# Editing a nanobody against a Cuniculiplasma thioesterase domain-containing protein

The target was a thioesterase domain-containing protein from Cuniculiplasma.

Target sequence: MSPESRLRTLIESDNFMKNFKIEILSEKNGEVKLKIILEDRFMRMGDVVNGGIIAGLFDISGALSVFTIPDVFNAFTLSLNVTFLTPLTGDYCIITSRVNREGGRHAFIEMSIDDQSDNTVATAHGIWAISR

Starting nanobody, numbered sequentially along the chain: EVQLVESGGGLVQAGGSLRLSCAASGFTFPPLAMTWYRQAPGKEREWVAAITLGLKPLYADSVKGRFTISRDNSKNTVYLQMNSLKPEDTAVYYCNVLSSPPPSSFVFYWGQGTQVTVSS

This is the structural model for those sequences.
């Protein structure tokens, strides 16, 4: 169940995000939880999700978490650091993204991806520039 | 400079219809999406309907079947046809535009709003 929000509009309108089947499981001030359907075209050899896809999903979720903050009107990614822990496989994954700290011009974001068995397969930290 | 000009609000009896318009100007690239929100007195602003650049409409459950969103890309104008209006549709209706200017920003712009009042 996806809440009705500007996140839904963004997901459906952005040329990169619309390539993914994204369900918003929860949306809170500074936090988003997403379910992503994993498709064959995301896989490298061995039915493992490509690391570039994982990094792209973190970039998407980080942006979405920033836009859960009502007074943010503009944002873009400054840095993204991804740690790959174990292979991502299966039919879907769960991404949690949370604004850990924000200043007037920057948001610091903590992210993780769990597989369908609740194992954390990757983590990320990032910085977004923001305007209010 | 970006400008959003909303129009078409007013007073209407329950069961009636109104058509809202929002003309957007000052964008170098066509808006990725154009959206209507509404806010009733004492309530939080709620998302009503959106339409993408590719003309895909999205609706809140509360308005499906009664409201129709459309968009003229040549004029950067979004419309909301509101039929079978109910007193609970009474609100200020806000136009919202999603822009993606380089170098990789997402920017949401808000209009000033237009009042819709539905009397019983």
């Amino acid at each position: 169940m996806s809440p009705e929000s500007r996140l839904r509009t963004l997901i459906e309108s952005d040329n990169f995000m619309k390539n993914f089947k994204i369900e918003i499981l929860s949306e809170k001030n500074g936090e988003v939880k997403l379910k992503i359907i994993l498709e064959d075209r995301f896989m490298r050899m061995g039915d493992v999700v490509n690391g570039g896809i994982i990094a792209g999903l973190f970039d998407i979720s980080g942006a979405l978490s920033v836009f859960t903050i009502p007074d943010v009107f503009n944002a873009f990614t400054l840095s993204l650091n991804v740690t790959f822990l174990t292979p991502l496989t299966g039919d879907y994954c769960i991404i949690t993204s949370r604004v850990n700290r924000e200043g007037g011009r920057h948001a610091f974001i903590e992210m993780s991806i769990d597989d369908q068995s609740d194992n954390t397969v990757a983590t990320a930290h990032g910085i977004w520039a923001i305007s209010r | 400079e970006v400008q959003l000009v909303e129009s078409g609000g007013g007073l209407v009896q329950a069961g009636g219809s109104l058509r809202l318009s929002c003309a957007a100007s000052g964008f170098t690239f066509p808006p990725l999406a154009m959206t209507w929100y509404r806010q009733a007195p004492g309530k939080e602003r709620e998302w009503v309907a959106a339409i993408t650049l590719g003309l895909k409409p999205l609706y809140a459950d509360s308005v499906k079947g009664r409201f129709t969103i459309s968009r003229d890309n040549s004029k950067n104008t979004v419309y909301l046809q509101m039929n079978s209006l109910k007193p609970e549709d009474t609100a200020v209706y806000y136009c919202n535009v999603l822009s993606s200017p380089p170098p990789s920003s997402f920017v949401f712009y808000w209009g000033q709003g237009t009042q819709v009042t539905v009397s019983s």

All structures and outcomes described here were computed, and none was measured in an experiment.

## L32R

Replacing L32 in the nanobody's CDR1 with arginine sharply reduced predicted binding. The leucine had only grazed the target's S13, and the mutant could not be placed on the target with confidence. So light a contact did not explain so large a loss. The starting design remained the incumbent, the best design so far.

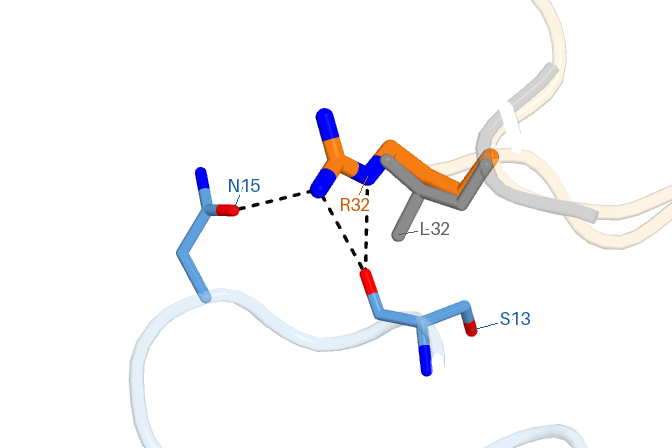
L32R beside target residues S13 and N15, with the old side chain in gray, the new one in orange and the target's residues in blue. In every panel, a dashed line is a polar contact in that particular model; the text follows the consensus of the predictions, so the two can differ.

## L32A

With alanine at the same position, the mutant also came out far behind in the prediction. No reliable binding arrangement emerged to show what became of the faint contact with target S13. Since both a long charged side chain and a small neutral one fared badly, leucine may have been supporting the loop shape in this version of the nanobody.

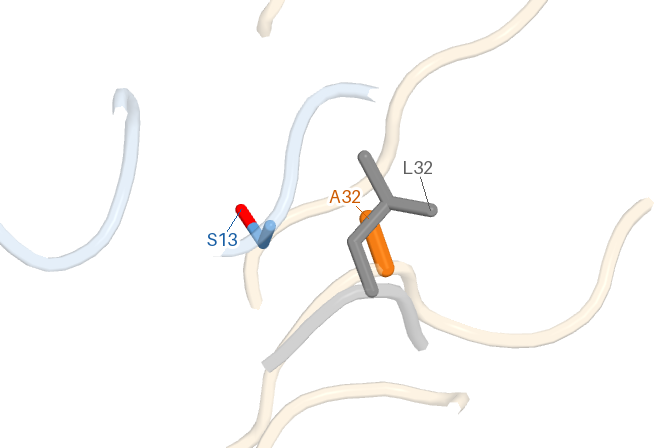
L32A next to the target's S13.

## L58S

The CDR2 edit L58S was predicted to weaken binding greatly. Leucine had rested against the target's E12, whereas the serine mutant had no dependable placement. Glutamate carries its charge at the end of a short hydrocarbon stem that a leucine can cover, and serine was plausibly too small and polar to do the same.

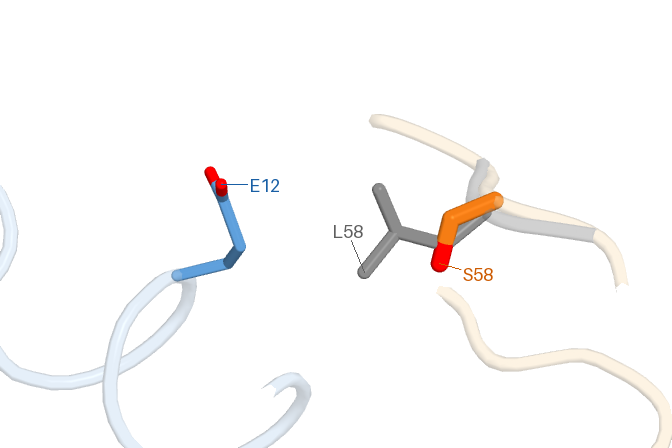
L58S near target E12, with the mutant laid onto the incumbent's pose.

## F106L/F108L

Exchanging two CDR3 phenylalanines for leucines, F106L/F108L, was expected to reduce affinity severely. The nanobody's F106 had packed against target L10, D14, M17 and F67, and its F108 against target R6, L10 and F67. Their backbones were hydrogen-bonded to those of the target's A75 and F73, respectively, much as neighbouring strands pair in a sheet.

The double mutant yielded no convincing complex. Leucine is hydrophobic but lacks the broad face of a ring, so lost packing was a possible cause, although neither edit could be blamed individually.

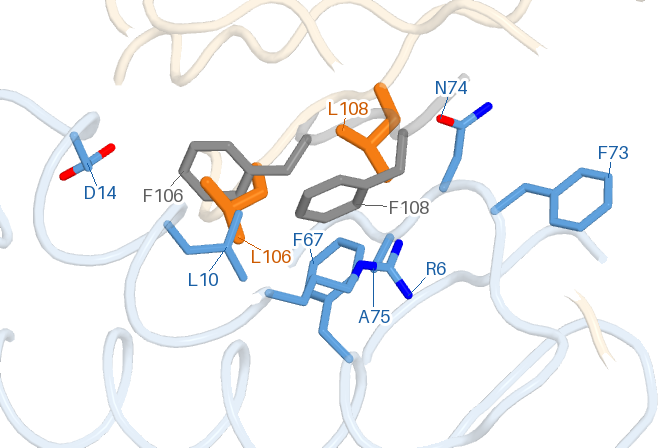
F106L/F108L among target residues R6, L10, D14, F67, F73, N74 and A75.

## F108I

The single edit F108I improved predicted binding. Isoleucine kept the packing against target F67 and the backbone hydrogen bond to target F73, while giving up the ring's contacts with R6 and L10.

The surrounding interface shifted too. The nanobody's L98 reached target F67, its P103 met target F76, and its S105 gained a hydrogen bond to target W128. Its F106 left target L10, and framework residue D61 lost both a backbone hydrogen bond to target E4 and an unfavourable closeness to that residue's negative charge. Isoleucine branches near the backbone and suits extended strands, so it may have let CDR3 settle more comfortably along the target's strand. F108I was carried forward in the new incumbent.

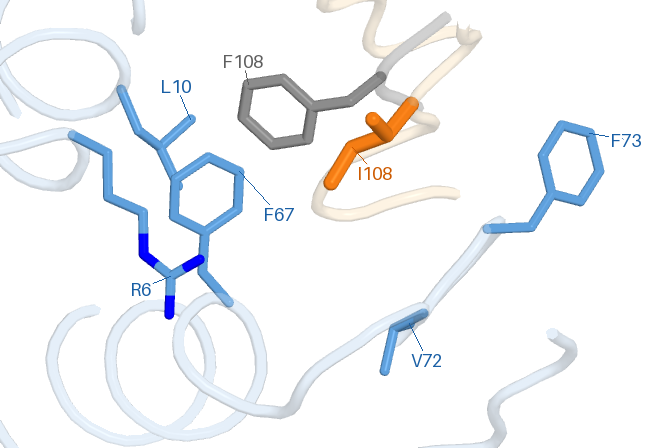
F108I with target residues R6, L10, F67, V72 and F73.

## S105M

Predicted binding was essentially unchanged by S105M in CDR3. The serine's hydrogen bond to target W128 gave way to methionine packing against target A63 and F76, while the backbone hydrogen bond to A75 survived. This looked like an even trade of a polar contact for nonpolar ones, and the incumbent kept its serine.

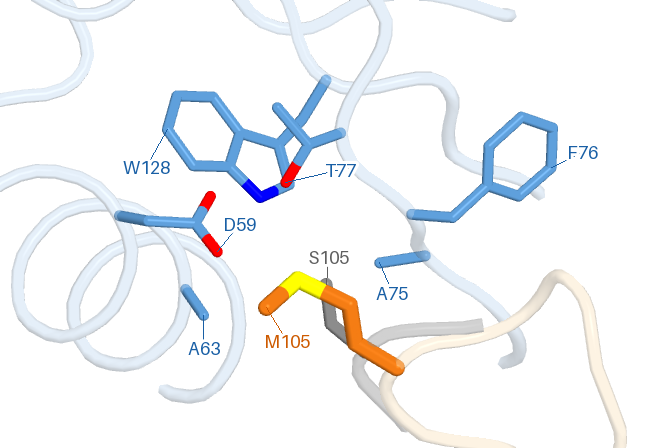
S105M with target residues D59, A63, A75, F76, T77 and W128.

## F106M

The F106M mutant fell far behind the incumbent in the prediction. With F108I in place, the nanobody's F106 lay among target V66, F67, V72 and A75, still bonded to the backbone of A75. With methionine, the position of the nanobody became uncertain. Hydrophobicity alone was apparently insufficient here, perhaps because a flexible chain fills this patch less well than a flat, rigid ring.

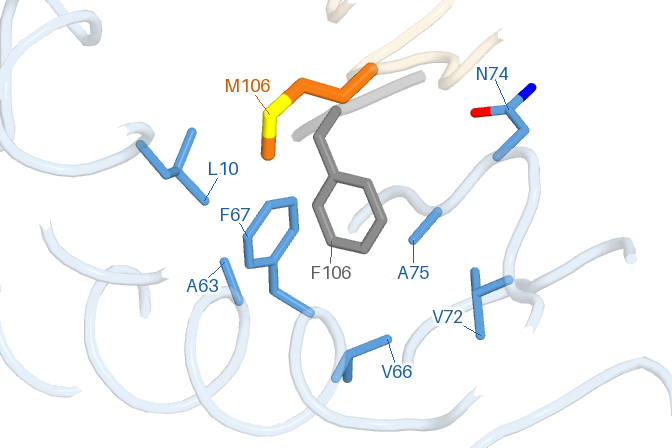
F106M overlaid on the incumbent's pose, among target residues including V66, F67, V72 and A75.

## Y59K/V107Q

Together, Y59K in CDR2 and V107Q in CDR3 were predicted to weaken binding substantially. The tyrosine had only brushed target E4, while the valine had packed against target F73 and N74. No trustworthy complex was obtained for the mutant. Replacing a strand-friendly valine with polar glutamine could have disturbed the CDR3 pairing, but the lysine might also have contributed.

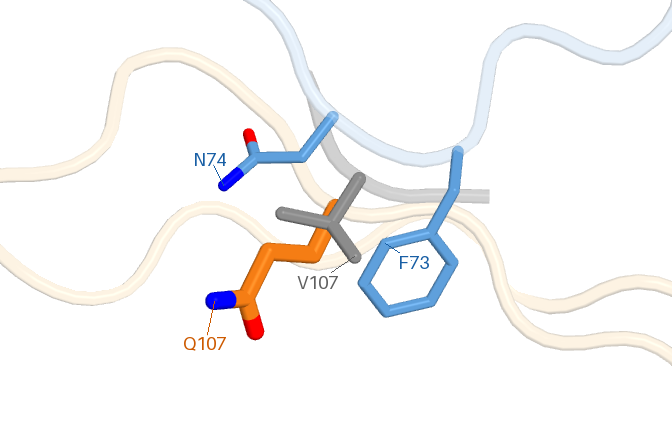
The V107Q edit beside target F73 and N74.

## T35N/L58S

Combining T35N in CDR1 with L58S strongly reduced predicted binding. The incumbent's T35 made marginal contact with target T9, and its L58 now lay against target E4, R8 and T9. The mutant's contacts could not be established. Because L58S had already done badly alone in the starting design, losing the leucine was a reasonable suspect, while the effect of T35N remained unknown.

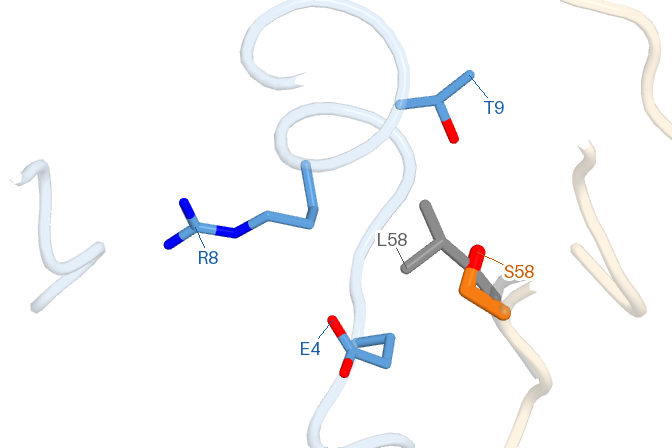
The L58S edit near target E4, R8 and T9, with the mutant superimposed on the incumbent's pose.

## P103A

A large drop in affinity was expected from P103A in CDR3. Proline had leaned against the target's F76, and the alanine mutant lacked a well-defined binding mode. Proline both packs well on aromatic rings and restricts its own backbone, so the edit may have cost a contact and loosened the loop at once.

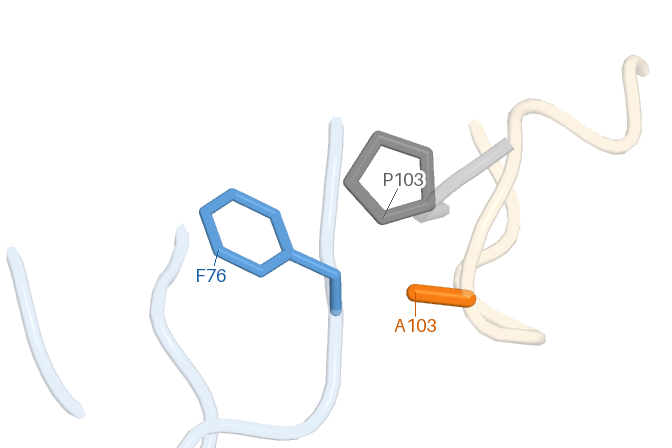
P103A beside target F76, shown on the incumbent's pose.

## L32R

Made in the incumbent carrying F108I, L32R came out ahead in the prediction. Where leucine had scarcely reached target S13, arginine packed against it and formed a hydrogen bond to its backbone. Elsewhere, the nanobody's L98 lost its contact with target F67, and its S105 lost the bond to target W128.

S13 sits at the end of a target helix, where a backbone carbonyl can be available to a long hydrogen-bond donor. Yet the same edit had fared very badly in the starting design. The difference between those backgrounds was F108I, which suggests that its rearrangement of the interface let arginine make a useful contact. The incumbent became L32R/F108I.

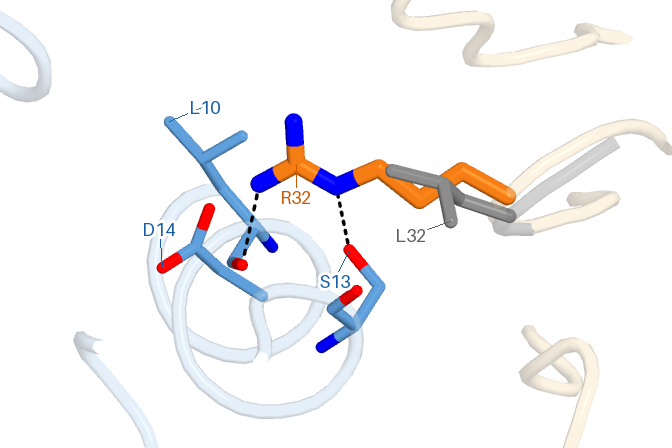
L32R with target residues L10, S13 and D14.

## T52R

Putting arginine into CDR2 with T52R was predicted to weaken binding markedly. Threonine had packed against target E12, and the mutant could not be positioned reliably. Although arginine can pair with glutamate, it may have been too bulky for a site occupied by a compact threonine. An opposite charge nearby was not enough.

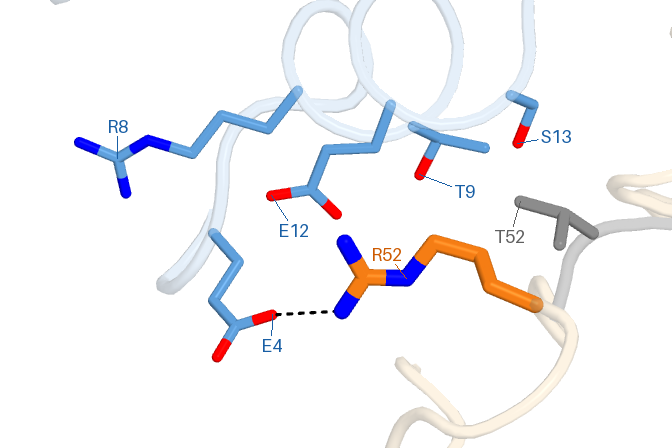
T52R with target residues E4, R8, T9, E12 and S13.

## F106R

Predicted binding was greatly reduced by F106R. The edit removed the ring nestled against target V66, F67, V72 and A75, and left no credible bound arrangement. Burying a charge among those nonpolar residues would be costly. Since uncharged methionine had also done poorly, the loss of the ring's shape probably mattered as well.

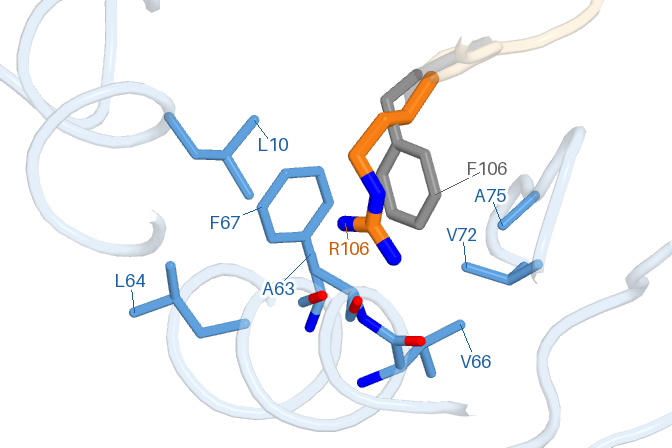
F106R laid onto the incumbent's pose, with target residues including V66, F67, V72 and A75.

## Y109N

The CDR3 mutant Y109N finished far behind in the prediction. Tyrosine had packed against the target's F73, but with asparagine the complex was too uncertain to interpret. A short amide offers little of an aromatic ring's surface, so the edit likely left F73 less well covered.

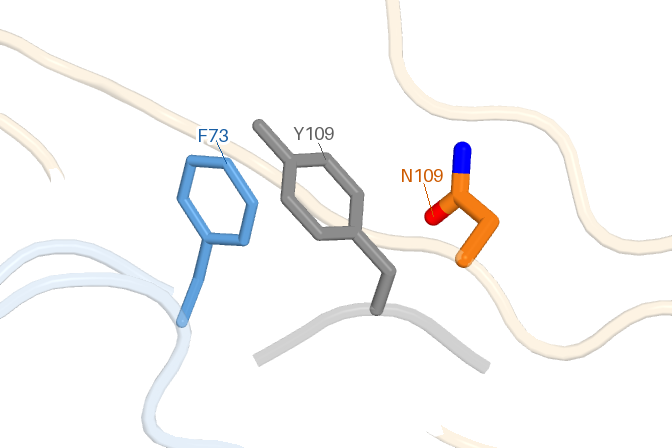
Y109N next to target F73, with the mutant placed on the incumbent's pose.

## L58P

L58P was expected to reduce affinity by a wide margin. In this incumbent the leucine lay against R8 and T9 of the target's helix, and the proline mutant found no clear placement. Proline could have distorted the CDR2 backbone, but it also shares a simpler shortcoming with serine: neither has leucine's nonpolar reach.

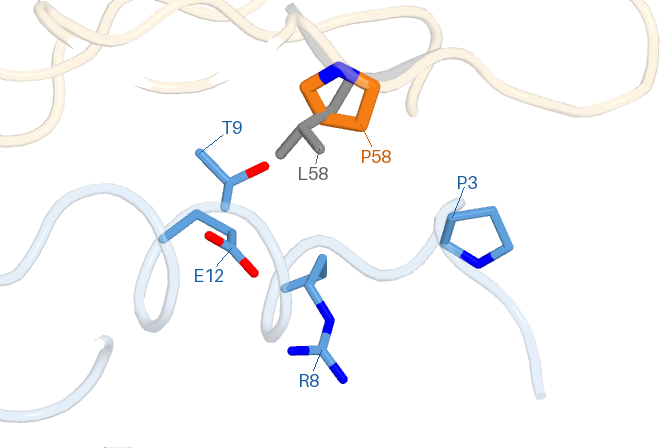
L58P superimposed on the incumbent's pose, near target P3, R8, T9 and E12.

## F106R/I108F

Pairing F106R with the reversion I108F left predicted binding much reduced. The incumbent's F106 had occupied the patch formed by target V66, F67, V72 and A75, while its I108 touched F67 and bonded to the backbone of F73. The mutant gave no firm picture of replacement contacts. F106R alone had been enough for a large loss, and restoring a ring two positions away did not rescue it.

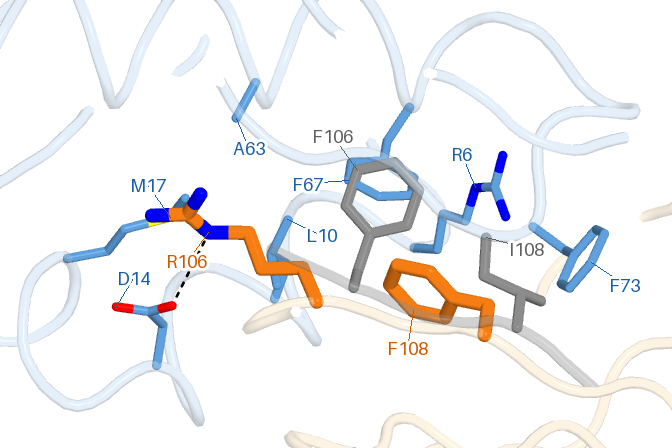
F106R/I108F with target residues R6, L10, D14, M17, A63, F67 and F73.

## G54E/S105M

The combination of G54E in CDR2 and S105M in CDR3 was predicted to strengthen binding. Glycine had made no consistent contact with the target, whereas glutamate just reached the target's K18. Methionine retained the backbone hydrogen bond to target A75 and added packing against target D14 and M17. Meanwhile, the nanobody's R32 stopped packing against target S13.

A weak attraction to the lysine, extra buried surface around the methionine, or both could account for the gain. S105M had made no real difference earlier, but that was before L32R and with different packing partners, so the credit could not simply go to G54E. Both edits joined the incumbent.

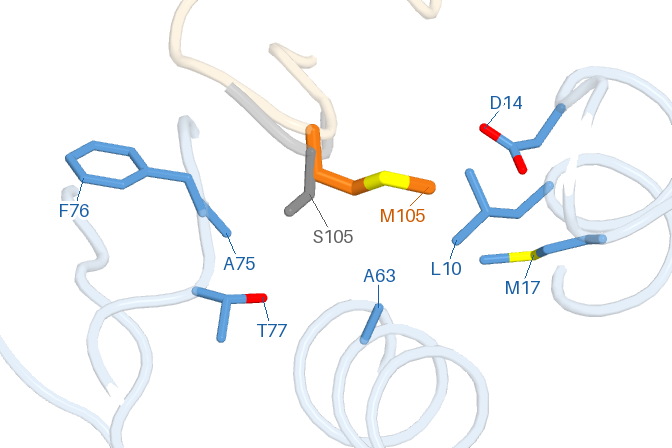
The S105M edit among target residues L10, D14, M17, A63, A75, F76 and T77.

## S104F

The CDR3 edit S104F was expected to enhance affinity. Serine had formed a hydrogen bond to target N74, and phenylalanine instead packed against both N74 and F76. The nanobody's F106 also gained contact with target N74. Residues two apart on a strand point the same way, so N74 and F76 plausibly offered a shared surface on which a ring was worth more than the lost hydrogen bond. The edit was kept.

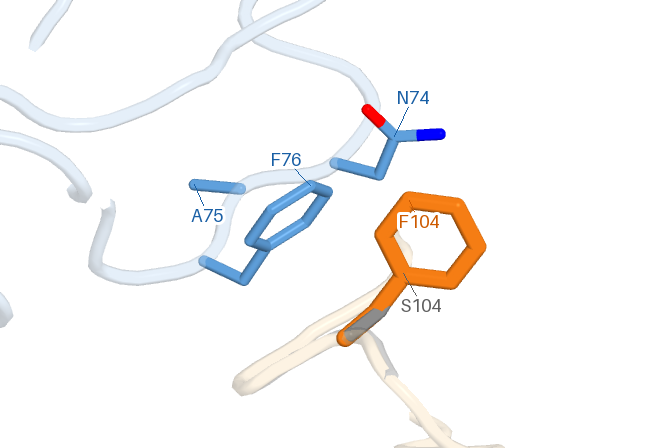
S104F beside target N74, A75 and F76.

## L32R/G54E/S104F/S105M/F108I

The best design overall carried L32R/G54E/S104F/S105M/F108I. It came out far ahead of the starting nanobody in the prediction, with a confidently modelled interface.

Final sequence: EVQLVESGGGLVQAGGSLRLSCAASGFTFPPRAMTWYRQAPGKEREWVAAITLELKPLYADSVKGRFTISRDNSKNTVYLQMNSLKPEDTAVYYCNVLSSPPPFMFVIYWGQGTQVTVSS

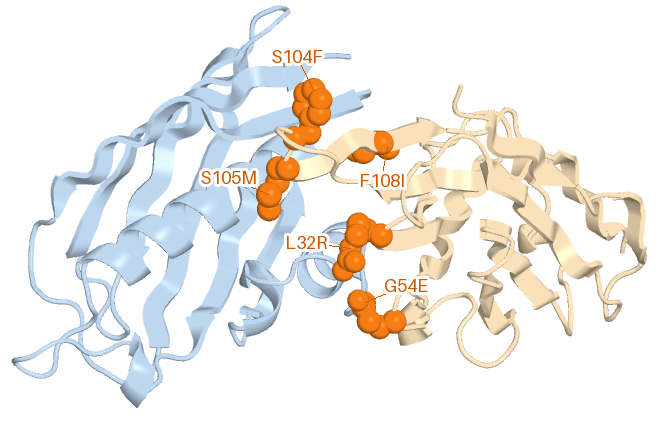
The whole final complex, with the target in pale blue, the nanobody in pale orange and the side chains that differ from the start as orange spheres.

Against this target, the predictions favoured a CDR3 running along the target's strand from F73 to F76. Backbone hydrogen bonds joined the nanobody's M105 and F106 to target A75, and its I108 to target F73. The preferred side chains along this stretch were largely nonpolar and particular in shape: proline at 103, phenylalanine at 104 and 106, and tyrosine at 109. At 108, isoleucine did better than the larger phenylalanine despite touching less of the target. The support for valine at 107 and methionine at 105 was less direct, because it came from paired edits.

Around the target's first helix, the predictions favoured keeping the nanobody's L58 and compact T52, alongside its unedited W47 and the salt bridge from its K56 to target E12. Arginine at 32, bonded to the backbone of target S13, helped only once F108I was present. Glutamate at 54 was accommodated, though its own contribution was unresolved.

The changes to avoid, as modelled, were replacing the ring at nanobody position 106 with a flexible or charged chain, shrinking the side chains at 58, 103 or 109, and putting a long arginine at 52. Those preferences are best read in context, since a single edit in CDR3 was enough to reverse the predicted effect of an edit in CDR1.